# Tuning an antibody against a YlxR family protein

The target is a YlxR family protein from Erysipelotrichia: MAKLIYRQCVLTRQKQLRNTMFRIVRTPTREVKVDLTYSEKGRGCYLLKDKDVINKAQKKGLLERNLKVSDCQTIYDALLALLE

The starting antibody Fv: VH: QVQLLESGGKLVKPGGSLRLSCAASGFTFSDYIMIWIRQAPGKGLEWISYISYEGDEKIYADSLMGRFTISRDNAKNSLYLQMNSLRTEDTAVYYCARLDPVMLHGVIVTNSIGHWGQGTLVTVSS VL: DIVMTQSPLSLPVTPGEPASISCRSSQSVLEGNSVKLIEWYLQKPGQSPQLLIYLASYRASGVPDRFSGSGSGTDFTLKISRVEAEDAGVYYCMQFDGGSRTFGGGTKVEIK

Computed backbone of the complex, before any changes:
């Protein structure tokens, strides 16, 4: 039986199934990655796989705030590209 | 150069057990997720198992029904597959493989199966 | 469980001609995950498989530009614009399914 895992989206603040969200992780070496298989070490945050959610998160600087980094532009670009 | 060398494949009887090894060299073994993939003679590829960097997370194909155990010894640069209760349908070439980071817009977004060993043949027959 | 269905199963091709291989995932659009998490692998005779395409459409390092991948949702295609003798082998699509991986059944490309 498949395991159902729920996480909170940092934009909507609602818990939803993990597989409906991107995980963005800052690794112990301070590299920020997209973690499509939910397997990377580090502390991360979640955004729904939705262009409007990602665009709003970018506008509000949510990844920067949640991961404590100065610039996530390439991350937002990568997330949007994954949805094309 | 990245090298992965499987060993331990041989003929075993149904119900038997066998342990496969994969010796890794040319890279920092503990930095990479490792997997096992098998291919029955004349058939396609089948993913078997996954083990995280430190061995604290292990994932198995449902078809194995708990008969196989993946493990790693980072100090020895070695990956293992313990196979129990072997069946004739387990006859295959078993590949050890390393997952490599994949980038999009300069950002690591996933891992692909970028380096494969040459395989070791397991034959399960009476 | 995801099933990856490839067609055709066997594809004889004259050198210089195009080839097209399709891959369909049983995983529906109701799963809002894994968009474009499709990879293509080639296993040449007597060799271990090698990565050709990742993220549905990106060529791996060293892969000639005659190979292209496309598709979205549940339907994906690998095209070879002009098949060469060295392209003979079995092509596999693969999709991530949560933390696991599922291969298609393979398409054997033979040079006539």
């Amino acid at each position: 039986m498949a395991k159902l895992i729920y996480r909170q989206c940092v934009l909507t603040r609602q818990k939803q199934l993990r597989n409906t969200m991107f995980r963005i992780v800052r690794t112990p070496t301070r590299e920020v990655k997209v973690d499509l298989t939910y397997s990377e070490k580090g502390r991360g945050c979640y955004l729904l796989k939705d262009k409007d959610v990602i665009n709003k998160a970018q506008k509000k600087g949510l990844l920067e705030r949640n991961l404590k980094v100065s610039d996530c532009q390439t991350i937002y670009d990568a997330l949007l590209a994954l949805l094309e | 150069q990245v090298q992965l060398l499987e060993s331990g494949g041989k003929l075993v009887k149904p119900g038997g057990s066998l342990r496969l090894s994969c010796a890794a060299s040319g890279f920092t073994f503990s930095d990479y997720i490792m997997i096992w993939i098998r291919q029955a003679p004349g058939k396609g590829l089948e993913w078997i198992s996954y083990i995280s960097y430190e061995g604290d997370e292990k994932i198995y194909a449902d078809s194995l029904m708990g008969r196989f155990t993946i493990s790693r010894d980072n100090a020895k640069n070695s990956l293992y597959l313990q196979m129990n209760s072997l069946r004739t349908e387990d006859t295959a070439v078993y590949y050890c493989a390393r997952l490599d980071p994949v980038m999009l817009h300069g950002v690591i977004v996933t891992n692909s199966i970028g380096h494969w060993g040459q395989g070791t043949l397991v034959t399960v027959s009476s | 469980d995801i099933v990856m269905t490839q067609s055709p199963l066997s594809l004889p091709v004259t050198p210089g001609e195009p080839a097209s291989i399709s891959c369909r995932s049983s995983q529906s659009v109701l799963e809002g995950n894994s968009v474009k998490l499709i990879e293509w692998y080639l296993q040449k005779p007597g060799q271990s498989p090698q990565l050709l395409i990742y993220l549905a459409s990106y060529r791996a390092s060293g892969v000639p530009d005659r190979f292209s991948g496309s598709g979205s949702g549940t339907d994906f295609t690998l095209k070879i614009s002009r098949v060469e003798a060295e392209d003979a082998g079995v092509y596999y699509c693969m999709q991530f399914d949560g933390g696991s991986r599922t291969f298609g059944g393979g398409t054997k490309v033979e040079i006539k």

All structures and binding outcomes here are computed predictions, not laboratory measurements.

## Heavy CDR-H3 and light CDR-L1

The first variant changes heavy L to R at position 104 and heavy H to F at position 105, numbering each chain sequentially. In CDR-H3, L104 rests on target A81 and L82, and H105 on target D77. The pair is predicted to be severely damaging. No reliable pose emerges; perhaps charged arginine suits this nonpolar helix face poorly, but either mutation could be responsible.

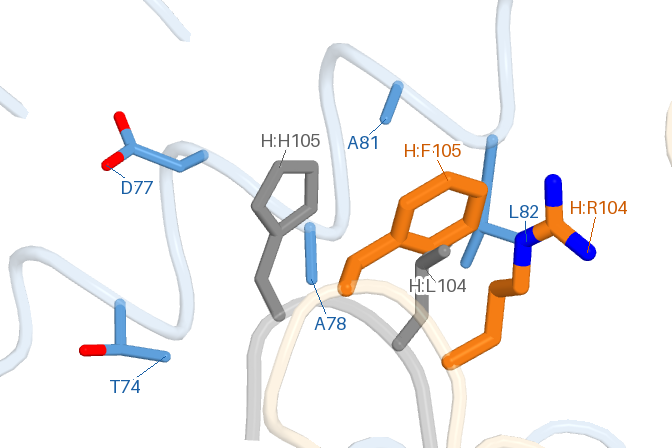
Heavy L to R at 104 and H to F at 105 near target D77, A81 and L82, with old side chains gray, new ones orange and target residues blue. Here and below, any dashes link polar atoms that lie close in one sampled model; the text follows the consensus of the predictions, so the two can differ.

Again from the start come heavy T to D at position 110 and light V to L at position 35, where the old residues graze target L36 and L82, respectively. The prediction is again very damaging. Heavy D110 presses against target L36, and light L35 against target F22, K49 and L82. Burying a charge beside leucine may cost more than the added packing returns.

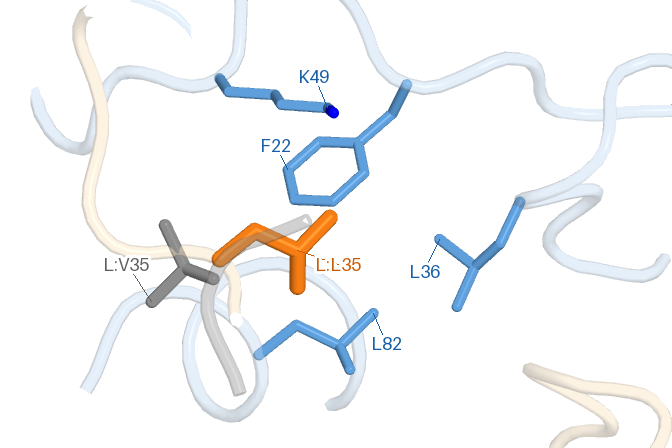
Light V to L at 35, with target F22, L36, K49 and L82.

Light G32 in CDR-L1 brushes target N19, T20 and K49. Mutating G to L at position 32 is predicted to be highly damaging. The antibody can no longer be placed with confidence, so contacts offer no explanation.

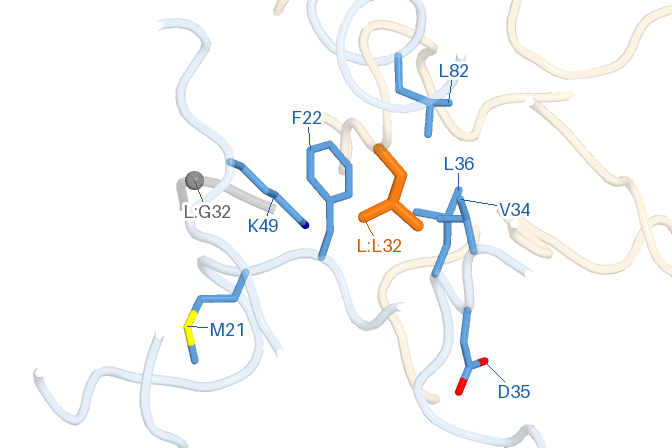
Light G to L at 32, overlaid on the earlier pose near target F22, L36 and K49.

Next, heavy Y to D at position 53 accompanies heavy I to M at position 108. Y53 in CDR-H2 hydrogen-bonds to target E40, while I108 lies against target K33 and pairs its backbone with target V34. Together the mutations are predicted to be strongly damaging. M108 keeps those contacts, but D53 only skims target K41. Losing the hydrogen bond and placing an acid near E40 are plausible causes.

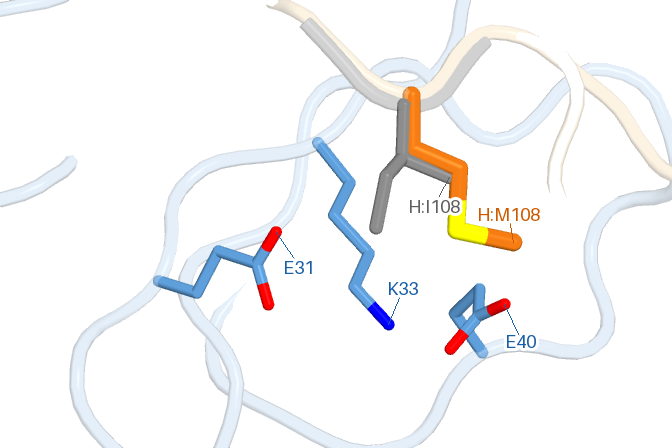
Heavy I to M at 108, with target E31, K33 and E40.

Heavy H to A at position 105 removes the ring that rests on target D77. This is predicted to be tolerated, with no clear gain, and is not kept. Alanine touches target D77 and A78, suggesting that the ring is dispensable.

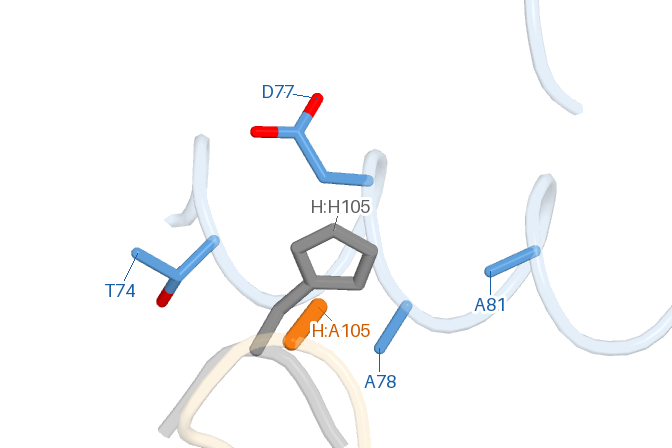
Heavy H to A at 105, with target T74, D77, A78 and A81.

## Around target L36, L82 and E84

Heavy I to V at position 108 shortens the residue beside target K33 and V34, while light L to R at position 55 replaces a CDR-L2 contact with target L82. The combination is predicted to be severely damaging. It yields no dependable pose. A charge against L82 could be the problem, although the valine cannot be cleared.

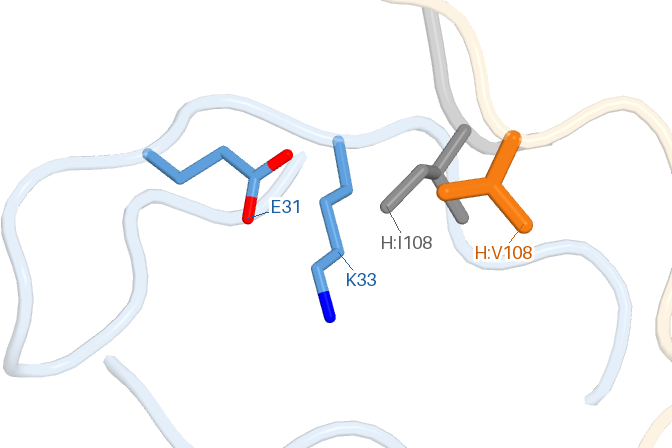
Heavy I to V at 108, overlaid on the earlier pose near target E31 and K33.

Light L to F at position 37 enlarges a CDR-L1 side chain nestled against target L36. The mutation is predicted to be damaging. Phenylalanine keeps the same partner, so the cause is unclear; its rigid ring may fit less comfortably.

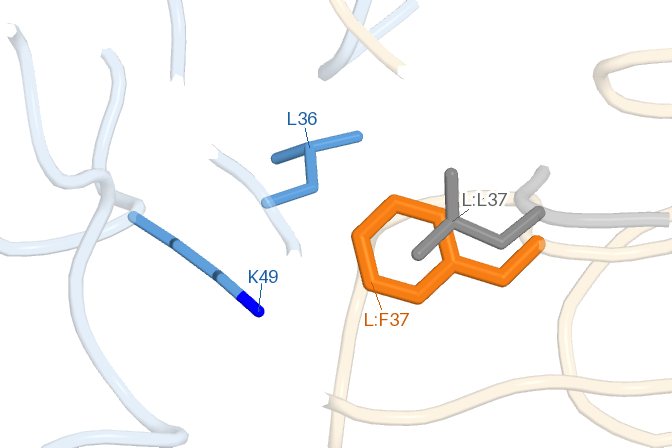
Light L to F at 37, with target L36 and K49.

In CDR-H1, heavy I to P at position 33 replaces a residue that just reaches target S39. Proline is predicted to be tolerated, leaving the start as the running best. It has no lasting target contact, so the original touch probably matters little.

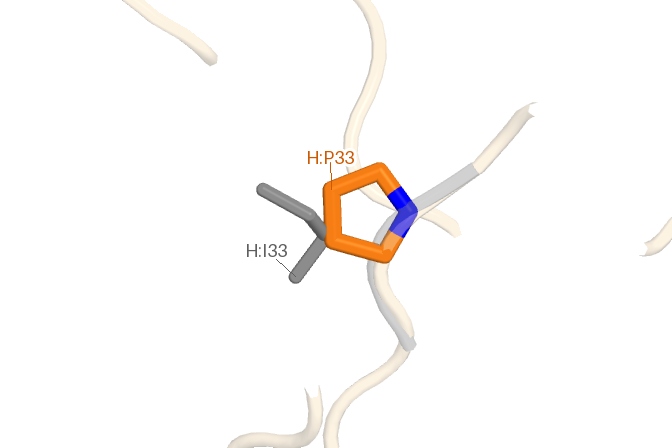
Heavy I to P at 33, with the old binder overlaid on the new pose and no target residue close enough to draw.

Light S to K at position 57 alters a CDR-L2 residue with no consistent target partner. This variant is predicted to be advantageous and becomes the running best. Lysine lightly touches target E84, and attraction between their opposite charges likely helps.

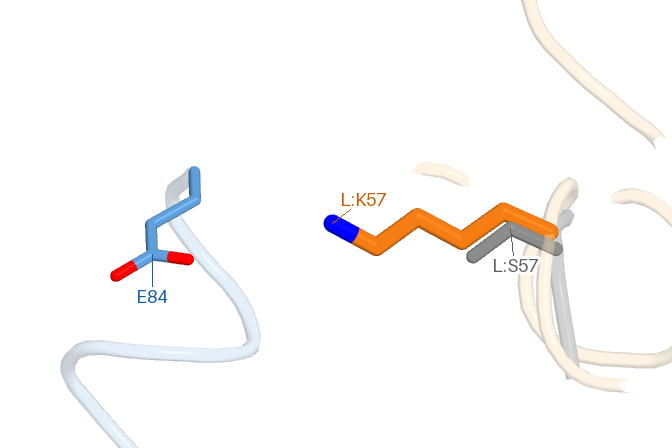
Light S to K at 57, with target E84.

## CDR-H3 along the target helix and strand

With light K57 carried forward, heavy L to A at position 104 joins heavy V to T at position 107. In the running best, L104 contacts target L82, and V107 sits among target K33, T74, I75 and A78. The result is predicted to be very damaging. A104 loses steady contact, T107 holds only I75, and heavy H105 and V109 lose their packing on target D77 and L82. Shrinking one side chain and making another polar probably loosens the hydrophobic cluster.

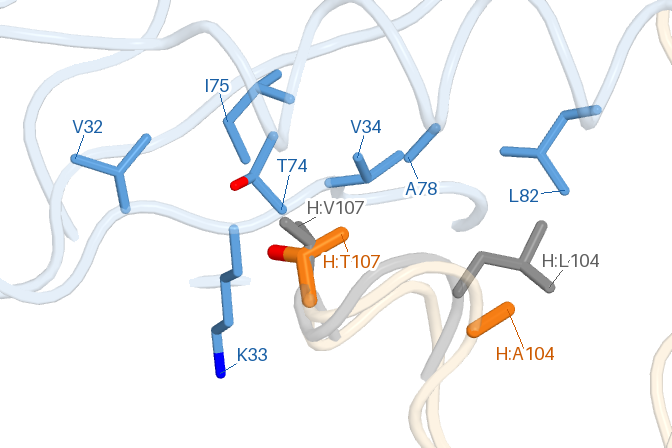
Heavy L to A at 104 and V to T at 107, with target T74, I75, A78 and L82.

Another variant combines heavy L to Y at position 104 with light F to V at position 96, in CDR-L3. The old residues lean on target L82 and T37, respectively. It is predicted to be damaging. Tyrosine contacts target A81 and L82 and hydrogen-bonds to the A81 backbone, but valine scarcely reaches T37, and heavy V109 loses L82. The new bond may not repay the lost packing.

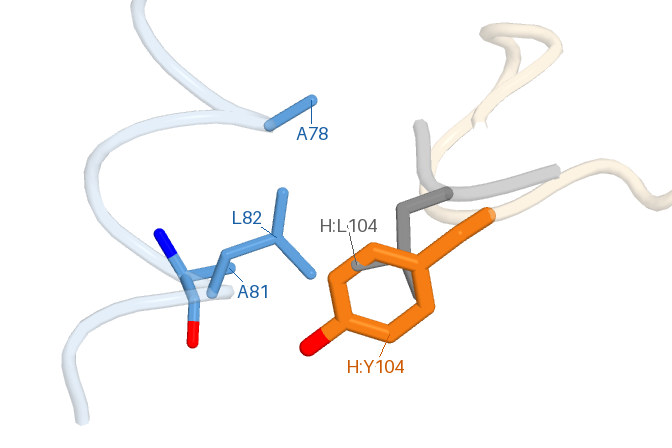
Heavy L to Y at 104, with target A78, A81 and L82.

Heavy I to L at position 108, beside target K33 and V34, comes with light K to Y at position 36, where lysine hydrogen-bonds to the backbone of target E84. A strongly damaging effect is predicted. Leucine preserves the isoleucine's contacts, but tyrosine finds no stable partner, and heavy V109 again loses target L82. Removing a positive charge near the target's acidic end may contribute.

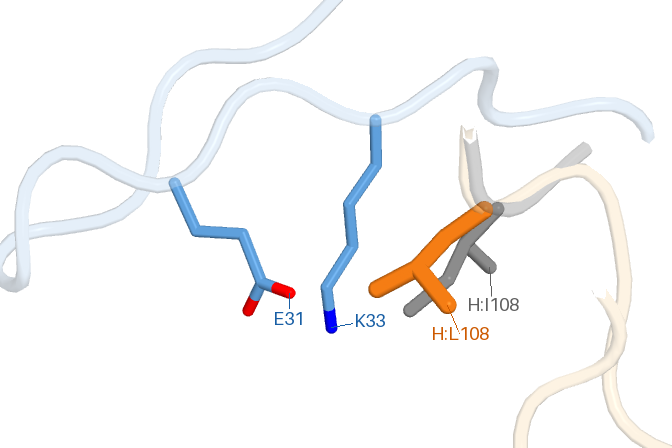
Heavy I to L at 108, with target E31 and K33.

Heavy I to T at position 108 is paired with heavy N to R at position 111. I108 meets target K33 and V34, while N111 grazes target E40. Predicted to be advantageous, both mutations enter the running best. Threonine keeps the strand contacts and adds a hydrogen bond to target E31; arginine forms a salt bridge with E40. These gains apparently outweigh arginine's closeness to the like-charged K33.

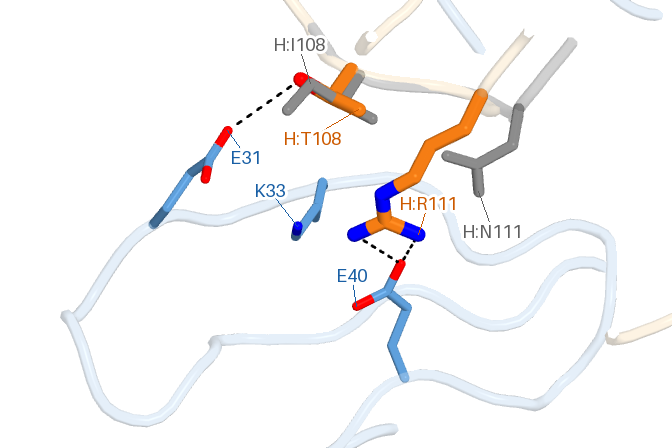
Heavy I to T at 108 and N to R at 111, with target E31, K33 and E40.

## The light-chain loops and neighboring CDR-H3

The next mutations are heavy L to I at position 104, against target L82, and light G to D at position 98, which brushes target T37. The pair is predicted to be advantageous and is carried forward. Isoleucine spans target A78 and L82, while aspartate forms a salt bridge with target R18. Heavy Y53 also engages target E40 and K41, and heavy E54 replaces heavy D56 as K41's salt-bridge partner. Better packing, charge pairing or both could explain the gain.

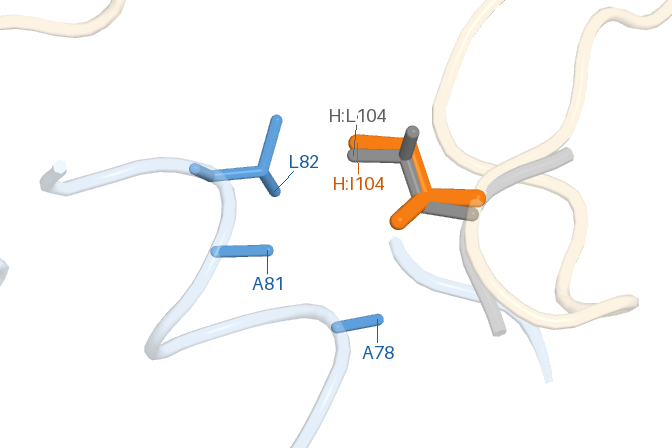
Heavy L to I at 104, with target A78, A81 and L82.

Light G to R at position 32 replaces a glycine that now only skims target K49. It is predicted to be tolerated, and the running best stands. Arginine makes no persistent target contact and may simply face solvent.

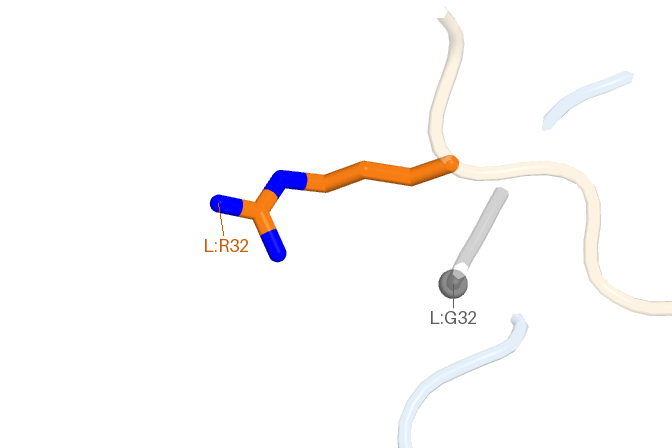
Light G to R at 32, with the old binder overlaid on the new pose and no target residue close enough to draw.

Heavy R to W at position 111 and light L to P at position 55 alter the salt bridge to target E40 and the packing against target L82. This variant is predicted to be severely damaging. The pose shifts: tryptophan hydrogen-bonds to E40, proline meets target L36, and light V35 loses target F22 and L36. Either the lost charge or a reshaped CDR-L2 could drive the change.

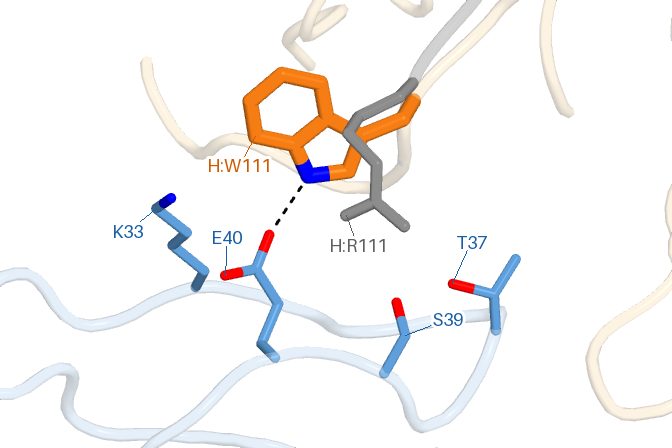
Heavy R to W at 111, with target K33, T37, S39 and E40.

Light G to A at position 32 adds a methyl group where glycine grazes target K49. Alanine is predicted to be tolerated but is not adopted. It faintly touches target N19 and T20, while heavy E54 loses its bridge to target K41. Since both alanine and arginine are accepted, size alone seems unlikely to explain leucine's result, which arises in a different background.

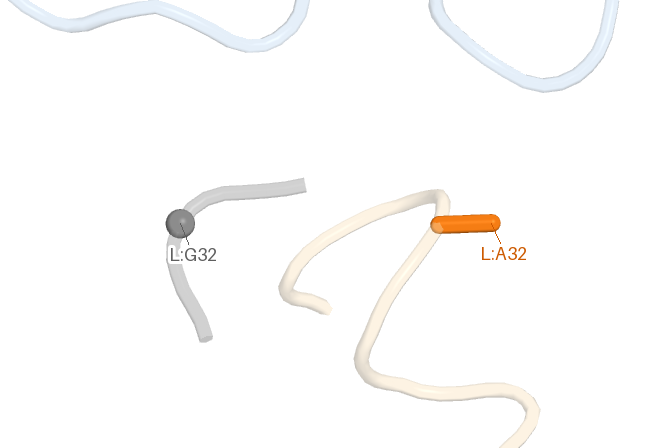
Light G to A at 32, with the old binder overlaid on the new pose and no target residue close enough to draw.

## The whole interface

The best design overall carries heavy I104, T108 and R111 with light K57 and D98, and is predicted to be far better than the start.

Its sequence: VH: QVQLLESGGKLVKPGGSLRLSCAASGFTFSDYIMIWIRQAPGKGLEWISYISYEGDEKIYADSLMGRFTISRDNAKNSLYLQMNSLRTEDTAVYYCARLDPVMIHGVTVTRSIGHWGQGTLVTVSS VL: DIVMTQSPLSLPVTPGEPASISCRSSQSVLEGNSVKLIEWYLQKPGQSPQLLIYLAKYRASGVPDRFSGSGSGTDFTLKISRVEAEDAGVYYCMQFDDGSRTFGGGTKVEIK

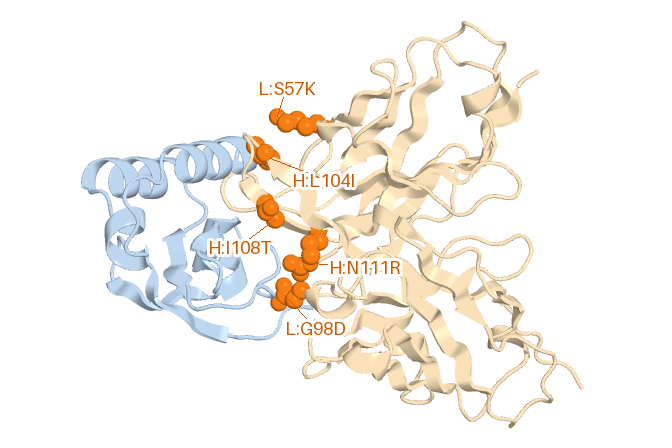
The final complex, with the target pale blue, the binder pale orange and side chains that differ from the start as orange spheres.

The predictions favor a CDR-H3 with branched, nonpolar side chains at heavy 104, 107 and 109, covering the target helix from T74 to L82. The backbones of heavy T108 and V109 pair with target V34 and L36. Light V35, L37 and L55 extend the nonpolar surface over target F22, L36 and L82, and light F96 covers target T37.

Around this core, they favor complementary charges: heavy R111 with target E40, heavy E54 with target K41, light D98 with target R18, and light K57, now in a salt bridge, with target E84. Heavy Y53 and light K36 add hydrogen bonds. Of the retained mutations, only light K57 shows a predicted benefit in isolation.

The predictions disfavor phenylalanine at light 37 and, in the starting background, leucine at light 32. Less certainly, because the evidence comes from paired mutations, they argue against putting charges on the nonpolar patch, trimming its packing side chains, or removing the polar partners of target E40 and E84.